Biochemist: The target is an N-acetylmuramoyl-L-alanine amidase from Chitinibacteraceae, and the binder is a nanobody.

Target sequence: MRKLRTTLLTLALAGVFSIAPATNAARIALDIGHNLAKPGTLSAYGETEFSYNLALAKVIAQTLRNAGHSVTLIGDDGLMNELKPRAEAAAGHDLFISVHHDSMKEEFLEEWLVNGQPQLMSERFRGYSLYVNSDGPEYARSLHCASQISAKLQEAGFSPTLHHTDNIAGENRPMLDRQLGIYQANFAVLRHNTIPAILLEAGVIRHPDEAKLLRLTTYQQKIAESIATAIHCHSVF

Starting nanobody: QLQLVESGGGLVQAGGSMRLSCAASRNLENYIMGWHRQAPGKQRELVAKIVQDKEEYADSVKGRFTISRDNTKNTVYLQMNSLKVEDTAVYYCAAVKFSLNHPYWGQGTQVTVSS

Co-folded model of the target and the binder:
Amino acid sequence: MRKLRTTLLTLALAGVFSIAPATNAARIALDIGHNLAKPGTLSAYGETEFSYNLALAKVIAQTLRNAGHSVTLIGDDGLMNELKPRAEAAAGHDLFISVHHDSMKEEFLEEWLVNGQPQLMSERFRGYSLYVNSDGPEYARSLHCASQISAKLQEAGFSPTLHHTDNIAGENRPMLDRQLGIYQANFAVLRHNTIPAILLEAGVIRHPDEAKLLRLTTYQQKIAESIATAIHCHSVF
Amino acid sequence: QLQLVESGGGLVQAGGSMRLSCAASRNLENYIMGWHRQAPGKQRELVAKIVQDKEEYADSVKGRFTISRDNTKNTVYLQMNSLKVEDTAVYYCAAVKFSLNHPYWGQGTQVTVSS
Repeated sequence: MRKLRTTLLTLALAGVFSIAPATNAARIALDIGHNLAKPGTLSAYGETEFSYNLALAKVIAQTLRNAGHSVTLIGDDGLMNELKPRAEAAAGHDLFISVHHDSMKEEFLEEWLVNGQPQLMSERFRGYSLYVNSDGPEYARSLHCASQISAKLQEAGFSPTLHHTDNIAGENRPMLDRQLGIYQANFAVLRHNTIPAILLEAGVIRHPDEAKLLRLTTYQQKIAESIATAIHCHSVF
Repeated sequence: QLQLVESGGGLVQAGGSMRLSCAASRNLENYIMGWHRQAPGKQRELVAKIVQDKEEYADSVKGRFTISRDNTKNTVYLQMNSLKVEDTAVYYCAAVKFSLNHPYWGQGTQVTVSS
């Protein structure tokens, strides 16, 4: 009397060794334009461009990391005041993105009062713009990534600004694509870069309404999601 | 529905020259055009790109190969000089429109460099 029945052991808590599928993960160098000492332009509300750049870059970085990319922030402590080291820090990454916010020419600015203090504003221009250096290395990739970012921004309801087209014969910011709002510029952070490199002007902070929107996390998240969707450009072609 | 057709491949002696052509079915304005190659048992690799008259080359071909295009003929060229046995591969024409992430590929043309 005793049946040897091998009791089926239900303790196969198999440690799941997840081999992550091969990913097109990108290594992004994300540059926060300007610094604390020279903070760029002011918004229509007297806030610094650097504060807008930093806030947006943090949302971009988090969104890219959540999508499986790695992100190195450049100049996020506000103490990096030279442009060449910003480009040099990008070495070994797949794509460099410099985050800026736009102004407009002083001749278009008007005074208004914010909490009793004069500030400069204009409602004349709004929208994003993108810059690449057509004389730099990796120009084709830079243009492609900028074009993809612009296309995704437009799908999300953003519009490019065209106010940079008319003005600078001597500095020569020719349109590389009018519908996508992409310009040629020889900015130092683009010129000194050895990888695909773009500069984003995320919107015009001298415009009172756009400056308010650019402070909203939900607005920043739409920009960041557009960039994250476009980032596959780093591995195409 | 961009279609790309390569031509001009064949057998050539080391040190020789060859010109590849890529005929496109439509205008190439707003496209990044390129040549890639795949040697037996290897991954496809970039050889050259051209966008808005700016040329980019892989280090292994720089100074020996020249990419060019004629938008009036919807054609991209690869002039290959000082050919080496290591240049033996199937050469593919490629295109991507600026705003899209989907590349178009030709069927390829064989280049064989004999010693």

How does this design sit?

Structural biologist: Structures and outcomes here are all computed, so each verdict reflects a predicted interface and not a measured affinity. Numbering is sequential along each chain, with no antibody scheme.

The nanobody covers a target helix bearing Tyr139, Ala140, Leu143, His144 and Gln148, plus nearby loops. Its CDR2 lies at the Tyr139 end, and its CDR3 runs toward Gln148. Its Ile32, His36, Lys49, Ala94 and Val96 gather around the target's terminal Phe237. We compare each variant with the reference, the best design so far.

Biochemist: What does F98L do in CDR3?

Structural biologist: It is predicted to be helpful, and this variant becomes the reference. Leucine keeps phenylalanine's contact with target Leu143 and adds a backbone hydrogen bond to His144, while binder Val96 gains contact with target Val236. The smaller side chain may let the loop settle closer.

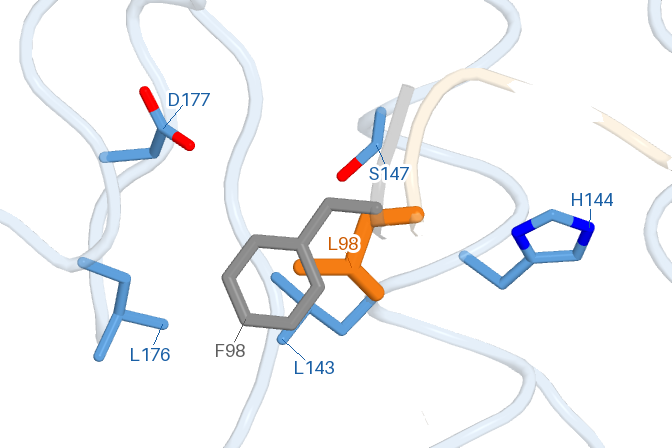
F98L near target Leu143 and His144, with the old side chain gray, the new one orange and target residues blue. Dashes in these pictures mark polar contacts in a single prediction; the text follows the consensus of the predictions, so the two can differ.

Biochemist: And M33A/Q52Y, in CDR1 and CDR2?

Structural biologist: Computed binding goes up, and both mutations carry forward. Binder residue 33 only grazes target Phe237, before and after. Tyr52 keeps glutamine's contact with target Leu143 and its hydrogen bond to the Leu176 backbone, but loses the bond to Tyr139. These contacts don't explain the gain, and neither mutation can be credited alone.

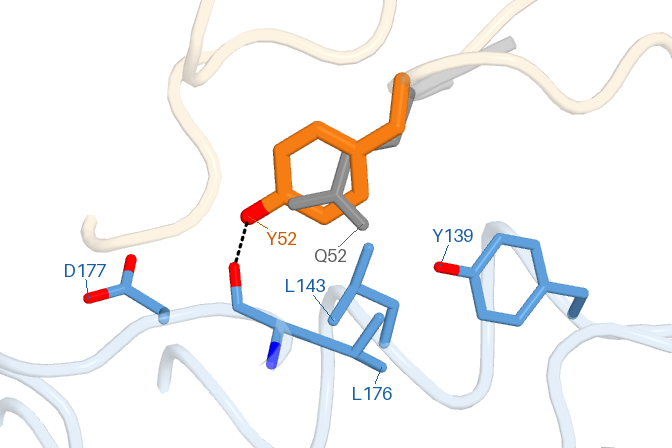
Q52Y among target Tyr139, Leu143, Leu176 and Asp177.

Biochemist: What about E56R in CDR2?

Structural biologist: It is predicted to be very harmful, so Glu56 stays. Glutamate hydrogen bonds to the backbone of target Tyr139 and Ala140, whereas the arginine variant cannot be placed reliably. The start of a helix generally favors negative charge, so a long, positive side chain probably suits it poorly.

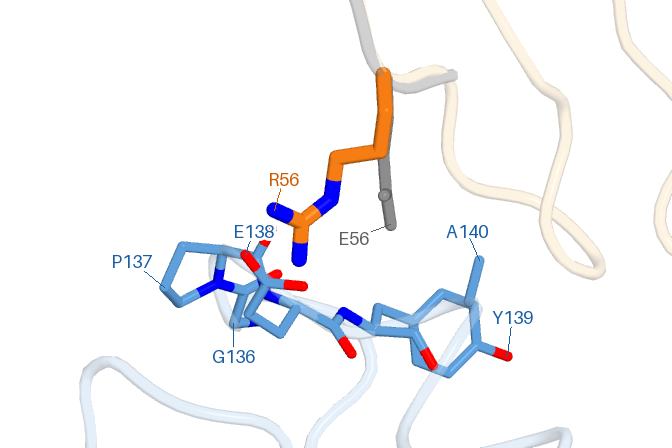
E56R laid onto the reference pose, beside target Glu138, Tyr139 and Ala140.

Biochemist: How does Y52L fare?

Structural biologist: Computed binding goes down sharply, and the reference keeps Tyr52. Leucine still touches target Leu143 but loses the hydrogen bond to the Leu176 backbone. Binder Asn101 also loses contact with target Gln148. Leucine may lack the reach and polar tip that tyrosine and glutamine offer.

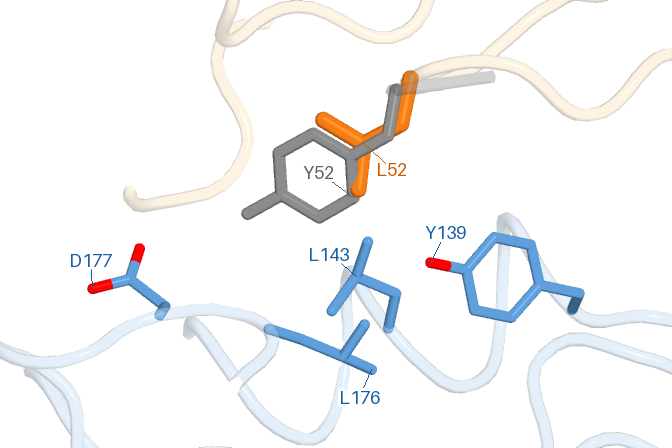
Y52L beside target Leu143 and Leu176.

Biochemist: What happens with K54G/L100S, in CDR2 and CDR3?

Structural biologist: The pair is predicted to be very harmful and is dropped. In the reference, Lys54 rests against target Ser134 and Tyr139 and forms a salt bridge with Asp135, while the backbone of binder Leu100 bonds to target His144 and Gln148. The variant has no dependable placement. Losing the lysine side chain is a plausible cause, but the two effects cannot be separated.

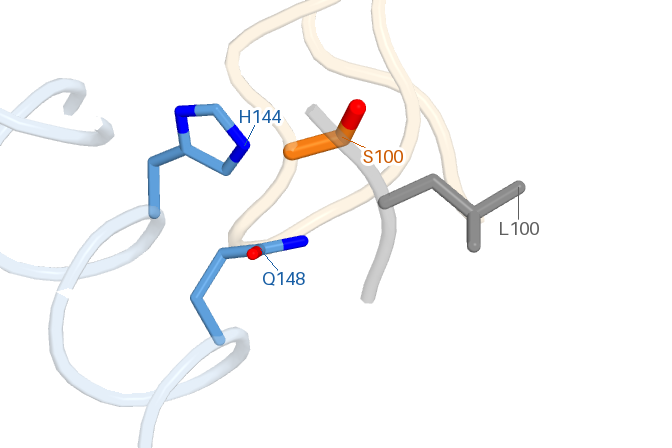
L100S overlaid on the reference pose, with target His144 and Gln148.

Biochemist: And I32F/V51Y, in CDR1 and CDR2?

Structural biologist: Computed binding falls steeply, so neither is kept. Binder Ile32 fits against target Ala140, His144 and Phe237, and binder Val51 against Tyr139, Ala140 and Leu143. With both aromatic, the binding geometry becomes uncertain. One or both rings may be too large for the space against the helix.

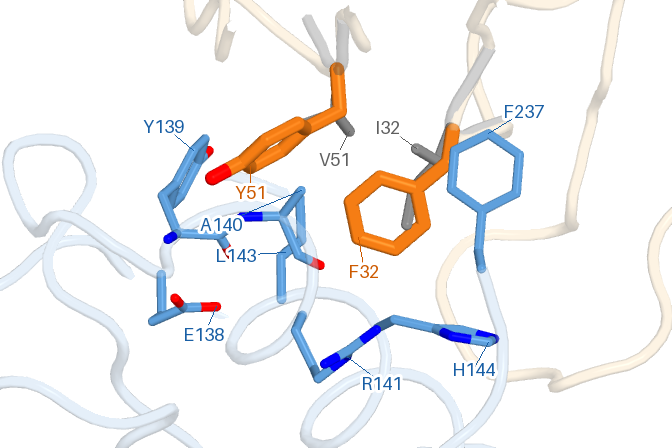
I32F/V51Y laid onto the reference pose, near target Tyr139, Ala140, His144 and Phe237.

Biochemist: What does Y52W/N101D give?

Structural biologist: It is predicted to be harmful, and the reference stands. Trp52 touches target Leu143 and Leu176 but lacks tyrosine's hydrogen bond. In CDR3, Asn101 lies against target Gln148, His232 and Val236, whereas aspartate only skims the surface. Binder Leu98 also loses packing against target His144. Either mutation could be responsible.

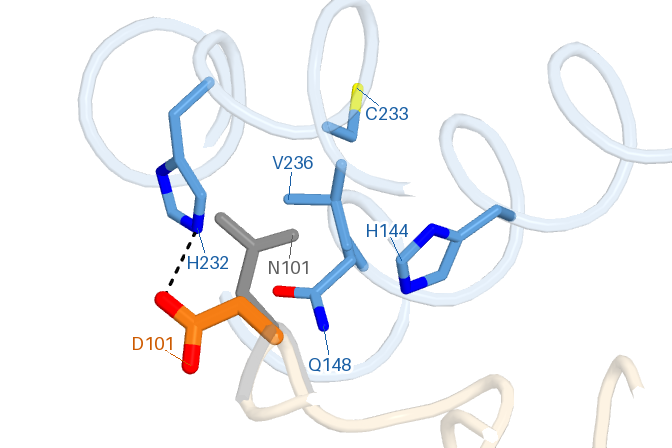
N101D near target Gln148, His232 and Val236.

Biochemist: What about Y52L/E56D?

Structural biologist: Computed binding goes far down, and the pair is set aside. Binder Tyr52 and Glu56 both bond to the target's backbone in the reference, but the variant's pose is too uncertain to read. Y52L alone already causes a large predicted loss, so this says little about aspartate.

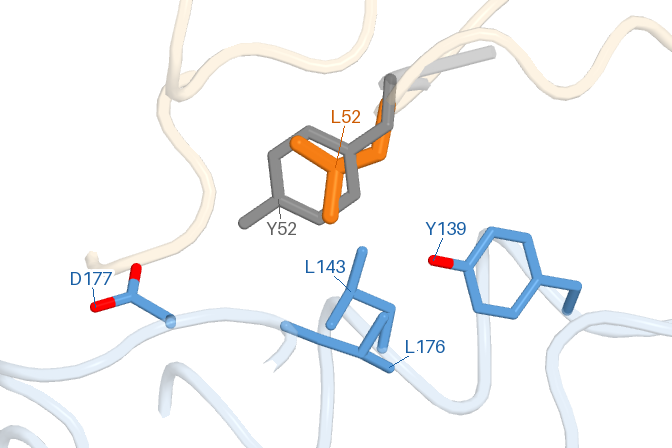
Y52L with target Tyr139, Leu143, Leu176 and Asp177.

Biochemist: And V51W by itself?

Structural biologist: It is predicted to be very harmful, so Val51 remains. Valine nestles against target Tyr139, Ala140 and Leu143, while tryptophan leaves no convincing arrangement of the complex. This suggests a tight space, consistent with the earlier variant carrying tyrosine here.

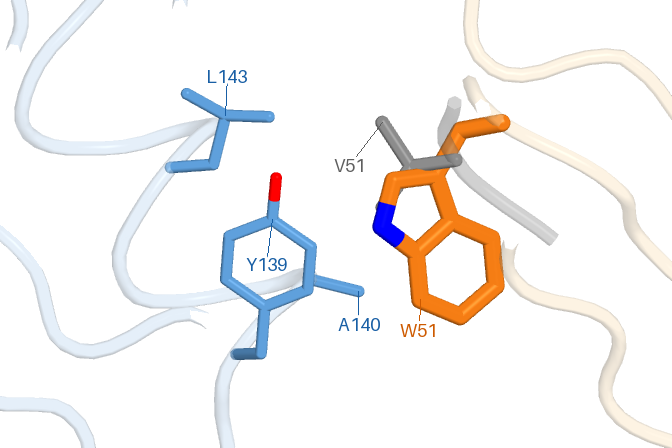
V51W beside target Tyr139, Ala140 and Leu143.

Biochemist: How about S99T in CDR3?

Structural biologist: Computed binding goes up, and Thr99 joins the reference. Serine makes a backbone hydrogen bond to target Gln148; threonine instead lies against Ala151 and Leu180. Its extra methyl group probably reaches this small hydrophobic patch.

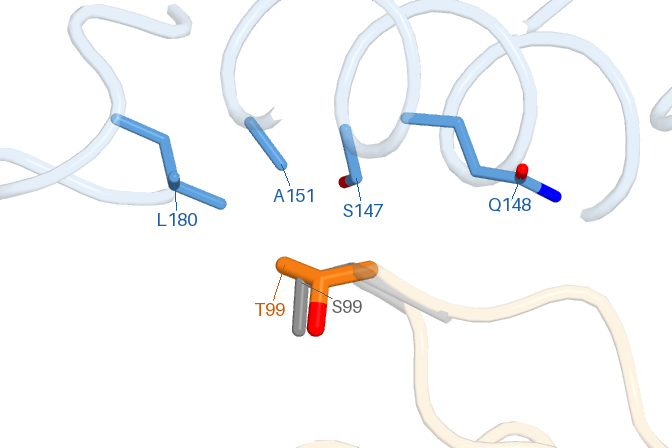
S99T near target Gln148, Ala151 and Leu180.

Biochemist: What comes of N30K/N101P?

Structural biologist: The pair is predicted to be helpful and carries forward. In CDR1, Asn30 has no consistent partner, while lysine forms a salt bridge with target Asp177. Pro101 only brushes target Gln148 and Val236, which asparagine contacts more fully. The binder's backbone gains a hydrogen bond from Lys97 to target His144 and loses one from Leu100 to Gln148. The salt bridge or a stiffer CDR3 could help, but neither is isolated.

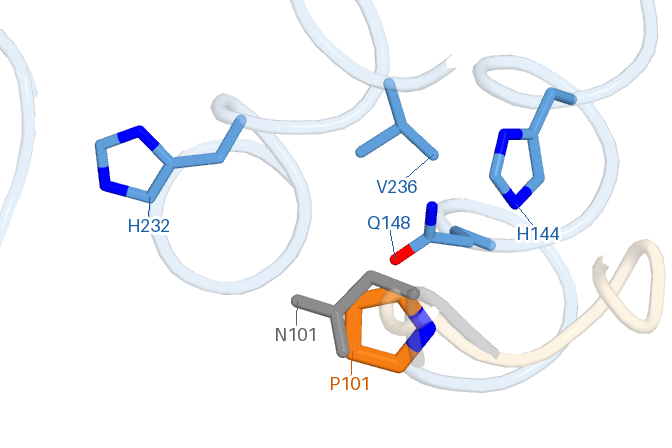
N101P near target His144, Gln148 and Val236.

Biochemist: What does L98V do?

Structural biologist: Computed binding goes down, so Leu98 is retained. Valine touches target Ser147 instead of Leu143, and binder Lys97 loses its bond to target His144. Binder Tyr52 gains a hydrogen bond to target Asp177 and binder Glu56 gains packing on Ala140, apparently without compensating. Valine may be too short to reach Leu143, as both leucine and phenylalanine do.

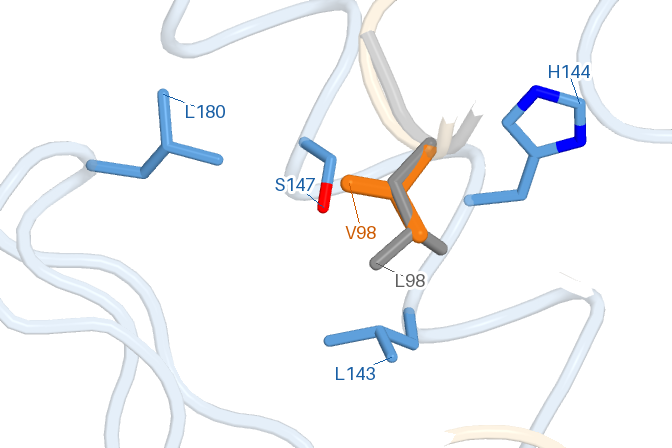
L98V among target Leu143, His144 and Ser147.

Biochemist: And E56D on its own?

Structural biologist: It is predicted to be harmless but no improvement, so the reference keeps Glu56. Aspartate loses the hydrogen bonds to the backbone of target Tyr139 and Ala140, and only grazes Pro137. Those bonds therefore seem dispensable, and arginine's effect more likely comes from charge or bulk.

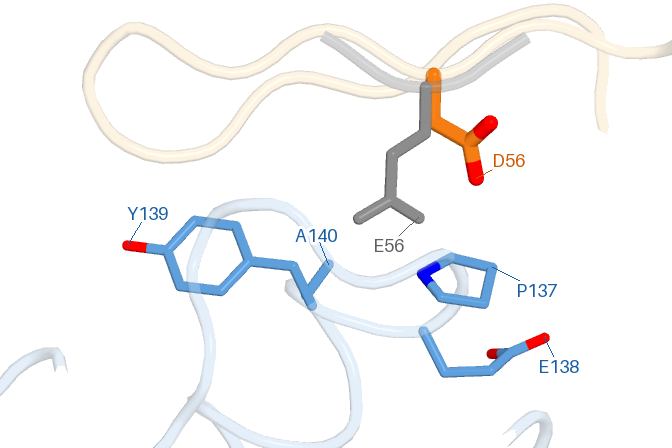
E56D beside target Pro137, Tyr139 and Ala140.

Biochemist: What about L100G in CDR3?

Structural biologist: That is predicted to be harmful, and Leu100 stays. With glycine, the backbone hydrogen bond shifts from target His144 to Gln148. Binder Leu98 replaces Lys97 in bonding to His144, and binder Lys49 loses its bond to the backbone of target Phe237. Glycine's flexibility may unsettle the loop.

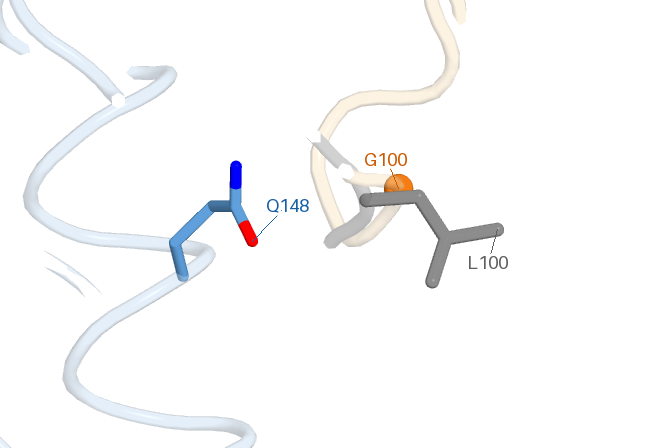
L100G beside target Gln148.

Biochemist: Which design is best overall?

Structural biologist: It carries N30K/M33A/Q52Y/F98L/S99T/N101P. Its computed binding is far better than the start's, and its interface is predicted with confidence.

Final nanobody: QLQLVESGGGLVQAGGSMRLSCAASRNLEKYIAGWHRQAPGKQRELVAKIVYDKEEYADSVKGRFTISRDNTKNTVYLQMNSLKVEDTAVYYCAAVKLTLPHPYWGQGTQVTVSS

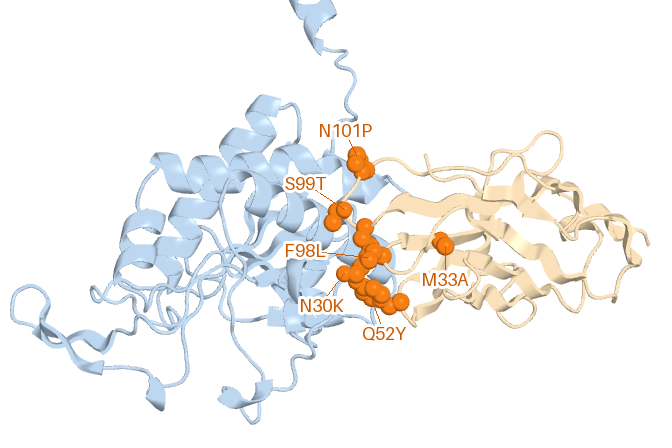
The final complex, with the target pale blue, the binder pale orange and side chains that differ from the start as orange spheres.

Biochemist: What does this target want from a binder?

Structural biologist: The predictions favor moderately sized side chains along the target helix: binder Ile32 and Val51 around Ala140, Leu98 on Leu143, and Thr99 toward Ala151 and Leu180. The CDR3 backbone bonds to target His144, while binder His36, Lys49, Ala94 and Val96 surround Phe237, though no variant tests those side chains.

At the edges, the favored design has Tyr52 against target Leu143, and Lys30 and Lys54 paired with target Asp177 and Asp135, although neither lysine is tested alone. Tyr52 lacks its hydrogen bond to Leu176 in the final model, so its shape may matter too. Either acidic residue suits binder position 56.

The predictions argue against a bulky ring at binder position 51, leucine at 52, arginine at 56, valine at 98 and glycine at 100.